User: A tryptophan sits in a loop at the binding site of this target, a putative molybdenum carrier. How does a 64-residue minibinder meet it?
Target sequence: MQNFKIISGGQVGVDRFALDWAIKHNVPHGGWCPRGRRSEDGVIPTCYDLQETTSQSYKIRTRQNVSSSDGTLILTPSRELTGGSLLTRNYCIKLARPYLHLCPGDHWRDQIELFIKNNWIEVLNIAGPRDAADIEQFVYDVLDKVASAFAGAVALSDHA
Starting binder: NIIELRIQIARAKAAFQGYKAIIEEMLATGKASPEELANARRGYDESKKLIKELEQQLFEPLDQ

Folding the sequences together gives this model.
């Protein structure tokens, strides 16, 4: 029995792909969204088990998700970080929270294994762009690997 | 106040890293008793929870 959980901000794109993946695979999910369950495509559906911050700001809920996690995966189609993905990385640095940035062309499987084990991840924040249809399958492939890496990580799980 | 809260966060982070280091040594050597490992894990979990709670207190005043 592992206490592995996926969280995100519930925004369209990578955030939403991650929550959809978690629901499909019966992995606990959650995260923080803006007051009013605000997202680019309207009110975030109630099937996503998200908590609201007191603010409508995307920035504030992004900080809250980083702070509420043990580490963050940033998944983008290219190496350059912009917009919300850059903001997420900056919060990880400010809060001294581990993060890993991956693109589809990376040799990412071993990086995920080390990231989960070395940082004793139980709550994983997922971040990435809104316009991300071209990496949807990459997000699912990464999360499949995350799930297998977590199942193999026993050092600080419930067994301690 | 914010200064005291930031000091508390820094102390909680130091405790967190200390417990992590202790557990890493226990696992690498295999010499800790189950009770000693459980106590170190409890300290790790408590310090992790405290960091998150203190950060929430820091954010609330600044977000207003």
């Amino acid at each position: 029995m592992q206490n592995f959980k996926i969280i995100s901000g519930g925004q369209v794109g990578v955030d939403r792909f991650a929550l959809d993946w978690a629901i499909k695979h019966n992995v606990p999910h959650g995260g923080w969204c803006p007051r009013g369950r605000r997202s680019e495509d309207g009110v975030i559906p109630t099937c996503y088990d998200l908590q609201e911050t007191t603010s409508q700001s995307y920035k504030i809920r992004t900080r809250q998700n980083v702070s509420s996690s043990d580490g963050t995966l940033i998944l983008t189609p290219s190496r350059e970080l912009t917009g919300g993905s850059l903001l997420t990385r900056n919060y990880c640095i400010k809060l001294a929270r581990p993060y890993l940035h991956l693109c589809p062309g990376d040799h990412w499987r071993d990086q995920i294994e080390l990231f989960i084990k070395n940082n004793w991840i139980e709550v994983l924040n997922i971040a990435g762009p809104r316009d991300a249809a071209d990496i949807e399958q990459f997000v699912y492939d990464v999360l499949d690997k995350v799930a297998s890496a977590f199942a193999g990580a026993v050092a600080l799980s419930d067994h301690a | 106040n914010i200064i005291e809260l930031r000091i508390q966060i820094a102390r909680a982070k130091a405790a967190f890293q200390g417990y992590k280091a202790i557990i890493e040594e226990m696992l690498a050597t295999g010499k800790a008793s189950p009770e000693e490992l459980a106590n170190a894990r409890r300290g790790y979990d408590e310090s992790k929870k405290l960091i998150k709670e203190l950060e929430q207190q820091l954010f609330e005043p600044l977000d207003q």

Advisor: The binder's K20, I23, E24 and Y44 surround that tryptophan, the target's W120, while the binder's second helix runs past the target's E122, D70, S67 and R63. All structures and binding outcomes here are computed, not measured.

User: What do the binder mutations K13A, Y19F and L27M do?

Advisor: K13 hydrogen-bonds to the target's L95 backbone, near its R97; Y19 and L27 have no stable target contacts. The variant is far superior by the score and becomes the incumbent. M27 rests against the target's A160, and the binder's Q56 gains a hydrogen bond to S67. Removing repulsion from R97 may help, though no mutation is isolated.

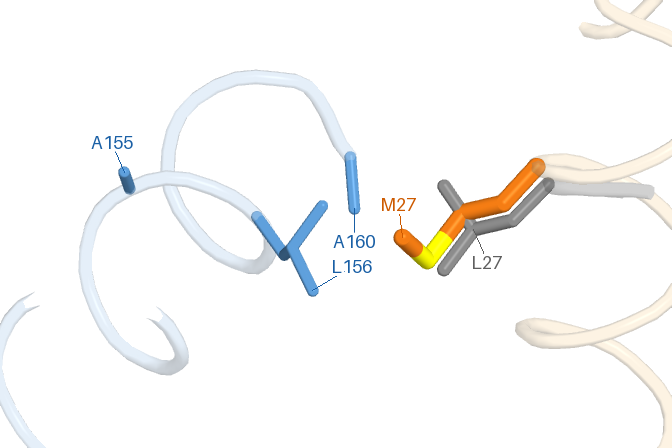
L27M near the target's A155, L156 and A160, with the old side chain gray, the new one orange and target residues blue. The close-ups each come from a single predicted structure, whose polar contacts are dashed; only those that persist from model to model count as bonds in the text.

User: What about E55D, F59Y and D63F?

Advisor: E55 hydrogen-bonds to the target's S67 and pairs with R97, F59 lies against its R63, S67 and L95, and the binder's D63 touches I60 and pairs with R63. The modelled interaction gets much weaker, with no reliable placement. Shortening one acid and removing another may break both salt bridges.

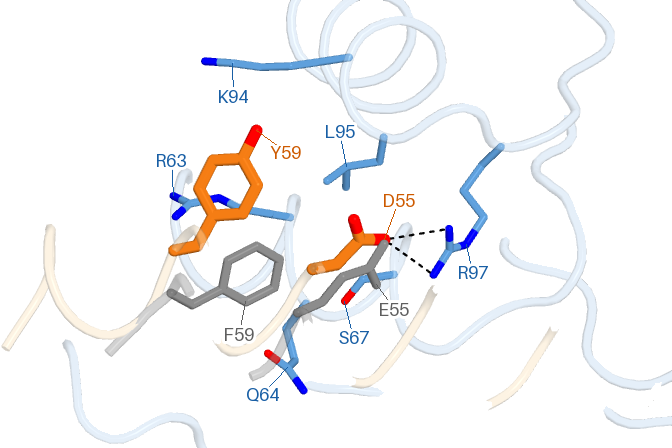
F59Y and E55D with the target's R63, Q64, S67, K94, L95 and R97.

User: And D45Y?

Advisor: D45 makes no lasting target contact, yet the variant is far inferior by the score. Its binding position is uncertain, and contacts don't explain the loss.

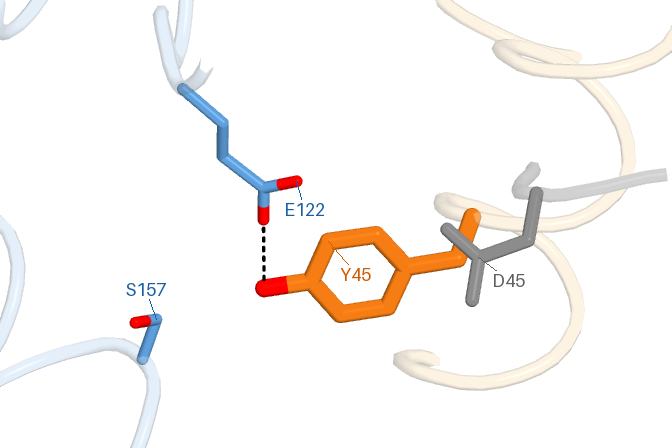
D45Y near the target's E122 and S157.

User: How do A14R and Q17N fare?

Advisor: Neither original residue steadily touches the target. Predicted binding weakens sharply, leaving no dependable pose. The binder's first helix may be disturbed, but that is a guess.

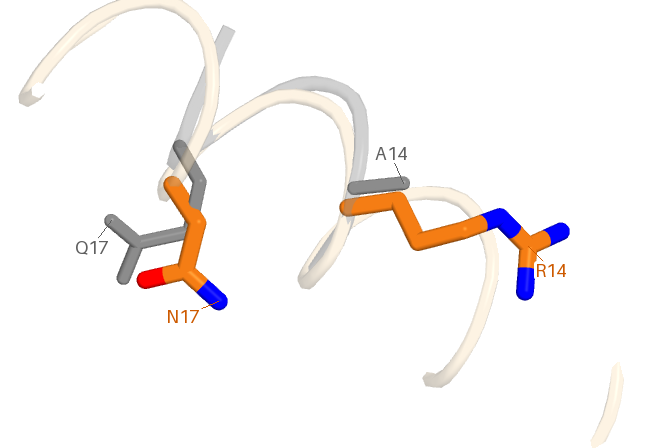
A14R and Q17N, with no target residue close enough to draw.

User: What happens with K48R, E55L and Q56E?

Advisor: K48 pairs with the target's D70 and E122, E55 engages S67 and R97, and Q56 hydrogen-bonds to Q64 and S67. By the score, this is far inferior, and the complex is uncertain. Leucine cannot make E55's polar bonds, which is one possible cause.

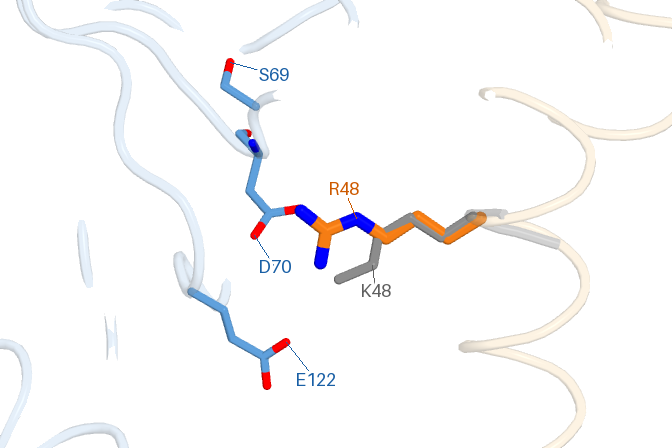
K48R laid onto the incumbent's pose, beside the target's S69, D70 and E122.

User: What does E35Q do?

Advisor: E35 has no regular target partner. The modelled interaction is about unchanged, so the incumbent stays. Glutamine finds no partner either, suggesting this charge matters little.

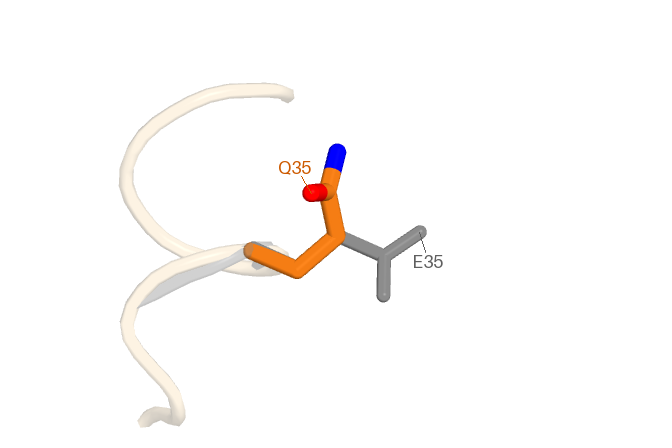
E35Q, with no target residue in drawing range.

User: And I7Q with I23T?

Advisor: I7 has no stable target contact, while I23 leans on the target's W120. The modelled interaction becomes much weaker. T23 still touches W120, but the binder's Q56 loses its bond to S67. Either polar replacement could unsettle hydrophobic packing, within the binder or against the ring.

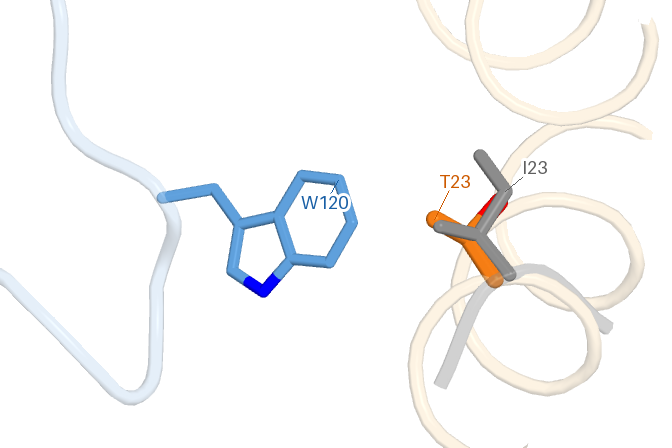
I23T beside the target's W120.

User: What about F16K with I23A?

Advisor: F16 lacks a steady target contact, and I23 meets the target's W120. This variant is superior by the score and becomes the incumbent. A23 keeps that contact, the binder's M27 now reaches W120 too, and K16 finds no partner. A smaller nonpolar side chain may let the ring settle closer, although F16K could also be responsible.

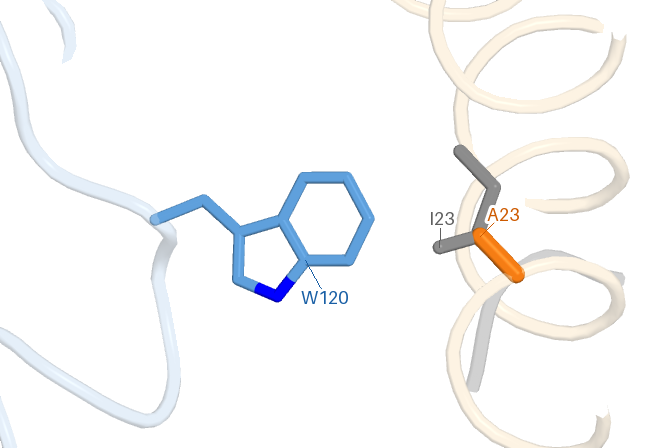
I23A next to the target's W120.

User: How does Y44F fare?

Advisor: Y44 lies against the target's W120. The modelled interaction gets weaker. F44 still meets the ring, but the binder's M27 loses it, and the binder's D45 sits near the like-charged E122. The hydroxyl may help position this region, though it shows no hydrogen bond to the target.

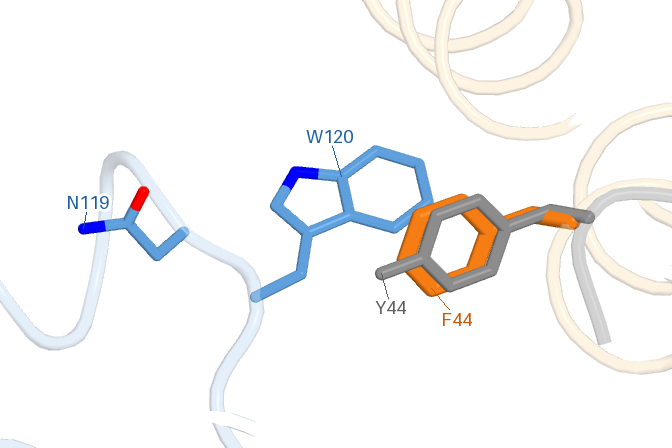
Y44F with the target's N119 and W120.

User: And E25D?

Advisor: E25 holds no steady target contact. The variant is about level by the score and isn't kept. D25 has no partner either, and the binder's M27 slips off W120, so that contact seems dispensable.

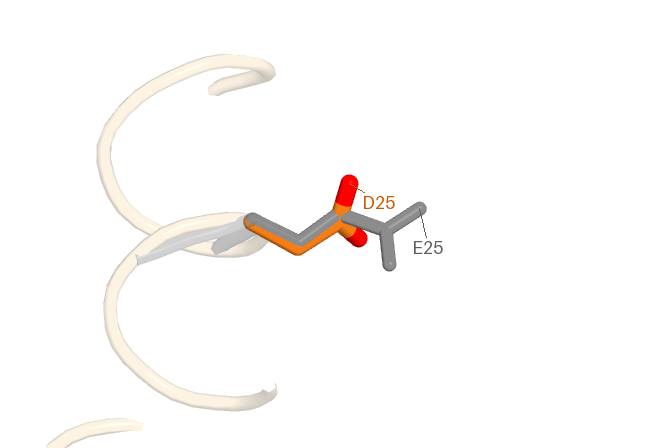
E25D, with no target residue near enough to show.

User: What follows from Y44F, I51F and F59I?

Advisor: Y44 contacts the target's W120, I51 grazes R97, and F59 covers R63, S67 and L95. The result is far inferior by the score, without a trustworthy pose. Y44F is unfavorable alone, and added bulk at 51 or losing the flat ring at 59 may compound it.

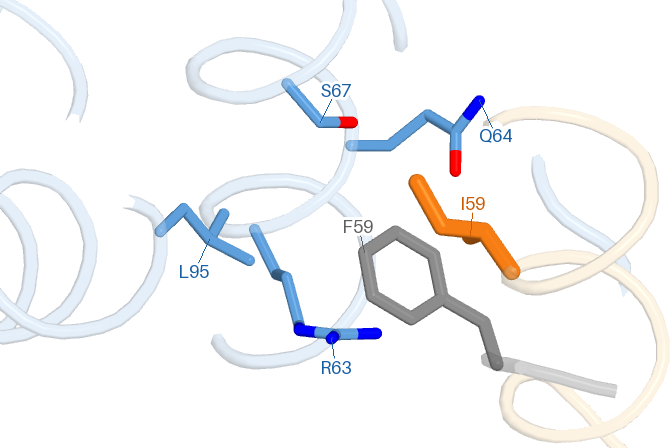
F59I with the target's R63, Q64, S67 and L95.

User: What about E55R and D63E?

Advisor: E55 bonds to the target's S67 and R97, and the binder's D63 contacts I60 and R63. The modelled interaction weakens greatly, and no convincing pose emerges. D63E keeps its charge, so suspicion falls on an arginine facing R97.

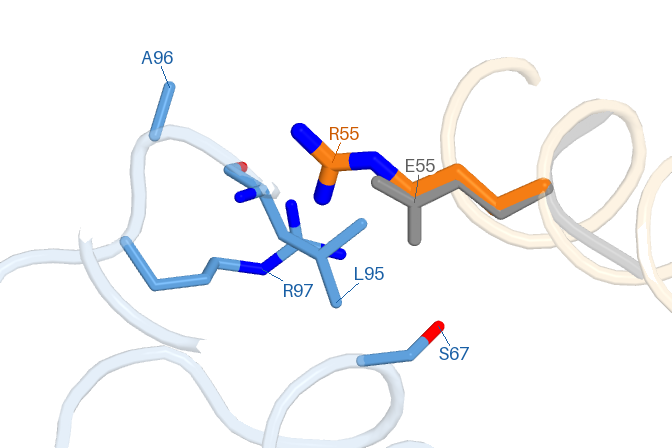
E55R laid onto the incumbent's pose, near the target's S67, L95, A96 and R97.

User: And R6K?

Advisor: R6 makes no persistent target contact. The score hardly moves, and the incumbent stands. Lysine also lacks a partner and preserves the charge, which probably explains the tolerance.

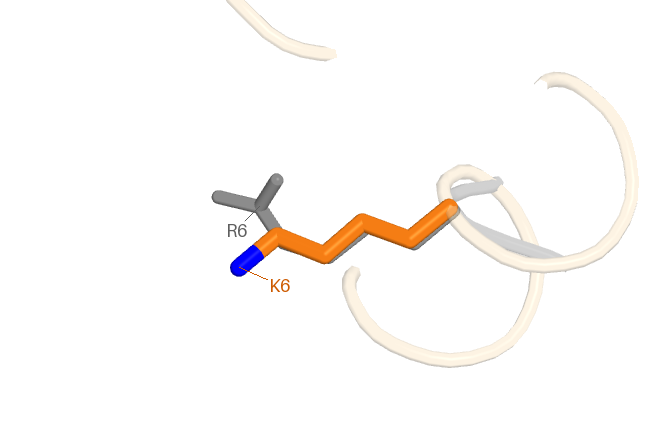
R6K, with no target residue close enough to draw.

User: How do K52L, E55K and F59V fare?

Advisor: K52 touches the target's S68, hydrogen-bonds to its backbone and pairs with D70. E55 engages S67 and R97, while F59 rests on R63, S67 and L95. Predicted binding is much weaker, with the placement unresolved. Lost polar bonds, reversed charge and a smaller hydrophobic surface could all contribute.

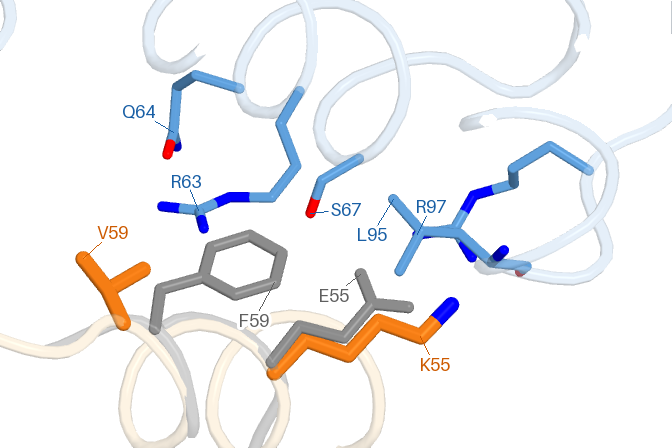
E55K and F59V laid onto the incumbent's pose, with the target's R63, Q64, S67, L95 and R97.

User: What does P61L do?

Advisor: P61, in the binder's second helix, has no stable target contact. The modelled interaction gets stronger, making this the incumbent. L61 gains no partner, and the binder's D63 stops touching I60, so contacts don't explain the gain. Leucine may simply suit a helix better than proline, which lacks a backbone hydrogen-bond donor.

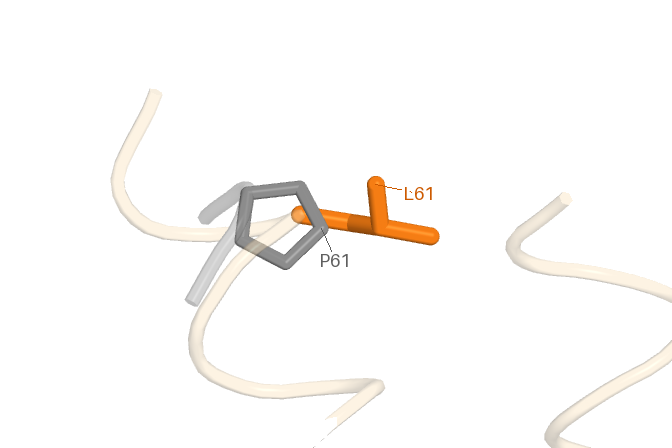
P61L, with no target residue in drawing range.

User: And K48F, I51L and K52V?

Advisor: K48 pairs with the target's D70 and E122, I51 brushes R97, and K52 touches S68 and bonds to its backbone. The variant is inferior by the score. F48 lies against D70, L51 still skims R97, and V52 only grazes S67 and R97. Nonpolar contact apparently cannot replace the lysines' polar bonds.

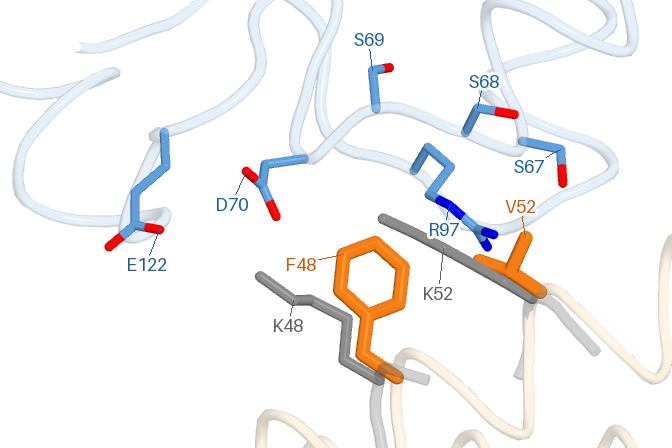
K48F and K52V with the target's S67, S68, S69, D70, R97 and E122.

User: What about E55H?

Advisor: E55 hydrogen-bonds to the target's S67 and forms a salt bridge with R97. The modelled interaction gets far weaker, and no reliable pose remains. This isolated mutation suggests that glutamate's charge and reach matter, consistent with the losses in variants carrying aspartate, leucine, arginine or lysine here.

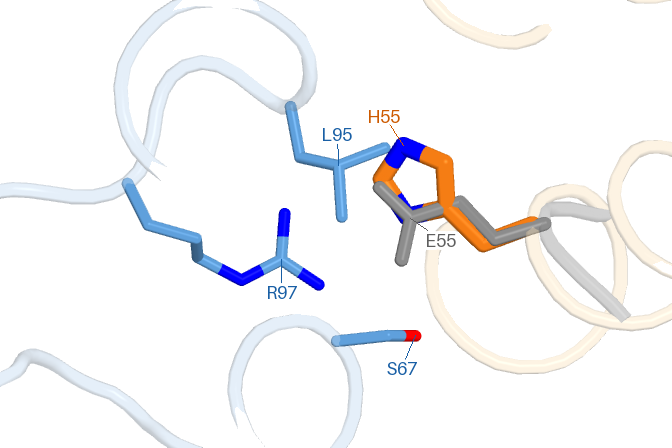
E55H laid onto the incumbent's pose, beside the target's S67, L95 and R97.

User: Which design is best overall?

Advisor: The incumbent carrying K13A, F16K, Y19F, I23A, L27M and P61L is far superior to the start by the score, with a confidently predicted interface.
Final binder: NIIELRIQIARAAAAKQGFKAIAEEMMATGKASPEELANARRGYDESKKLIKELEQQLFELLDQ

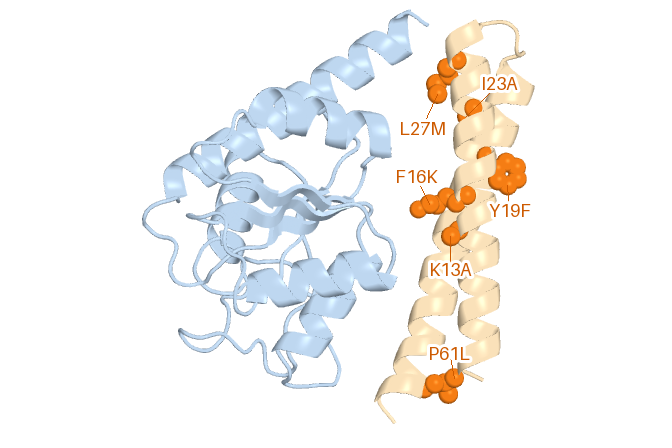
The final complex, with the target pale blue, the binder pale orange and side chains differing from the start as orange spheres.

User: What does this target want from a binder?

Advisor: The predictions favor enclosing the target's W120 with the binder's K20, A23, E24, R41 and Y44, with tyrosine preferred over phenylalanine at 44. K20 also hydrogen-bonds to the target's N118 backbone, and E24 to W120 itself.

Along the second helix, they favor complementary charges: the binder's R41 and K48 facing E122, K48 also facing D70, E55 facing R97 and D63 facing R63. The binder's K52 and Q56 donate or share hydrogen bonds with the S68 backbone and Q64, while the aromatic F59 covers the target's R63, S67 and L95. Support for E55 is the most direct, since the other residues in this group change only in combinations or not at all.

The predictions argue against replacing E55, putting tyrosine at 45 or keeping proline at 61. Less certainly, they disfavor nonpolar replacements for the lysines at 48 and 52, and positive binder charge near the target's R97.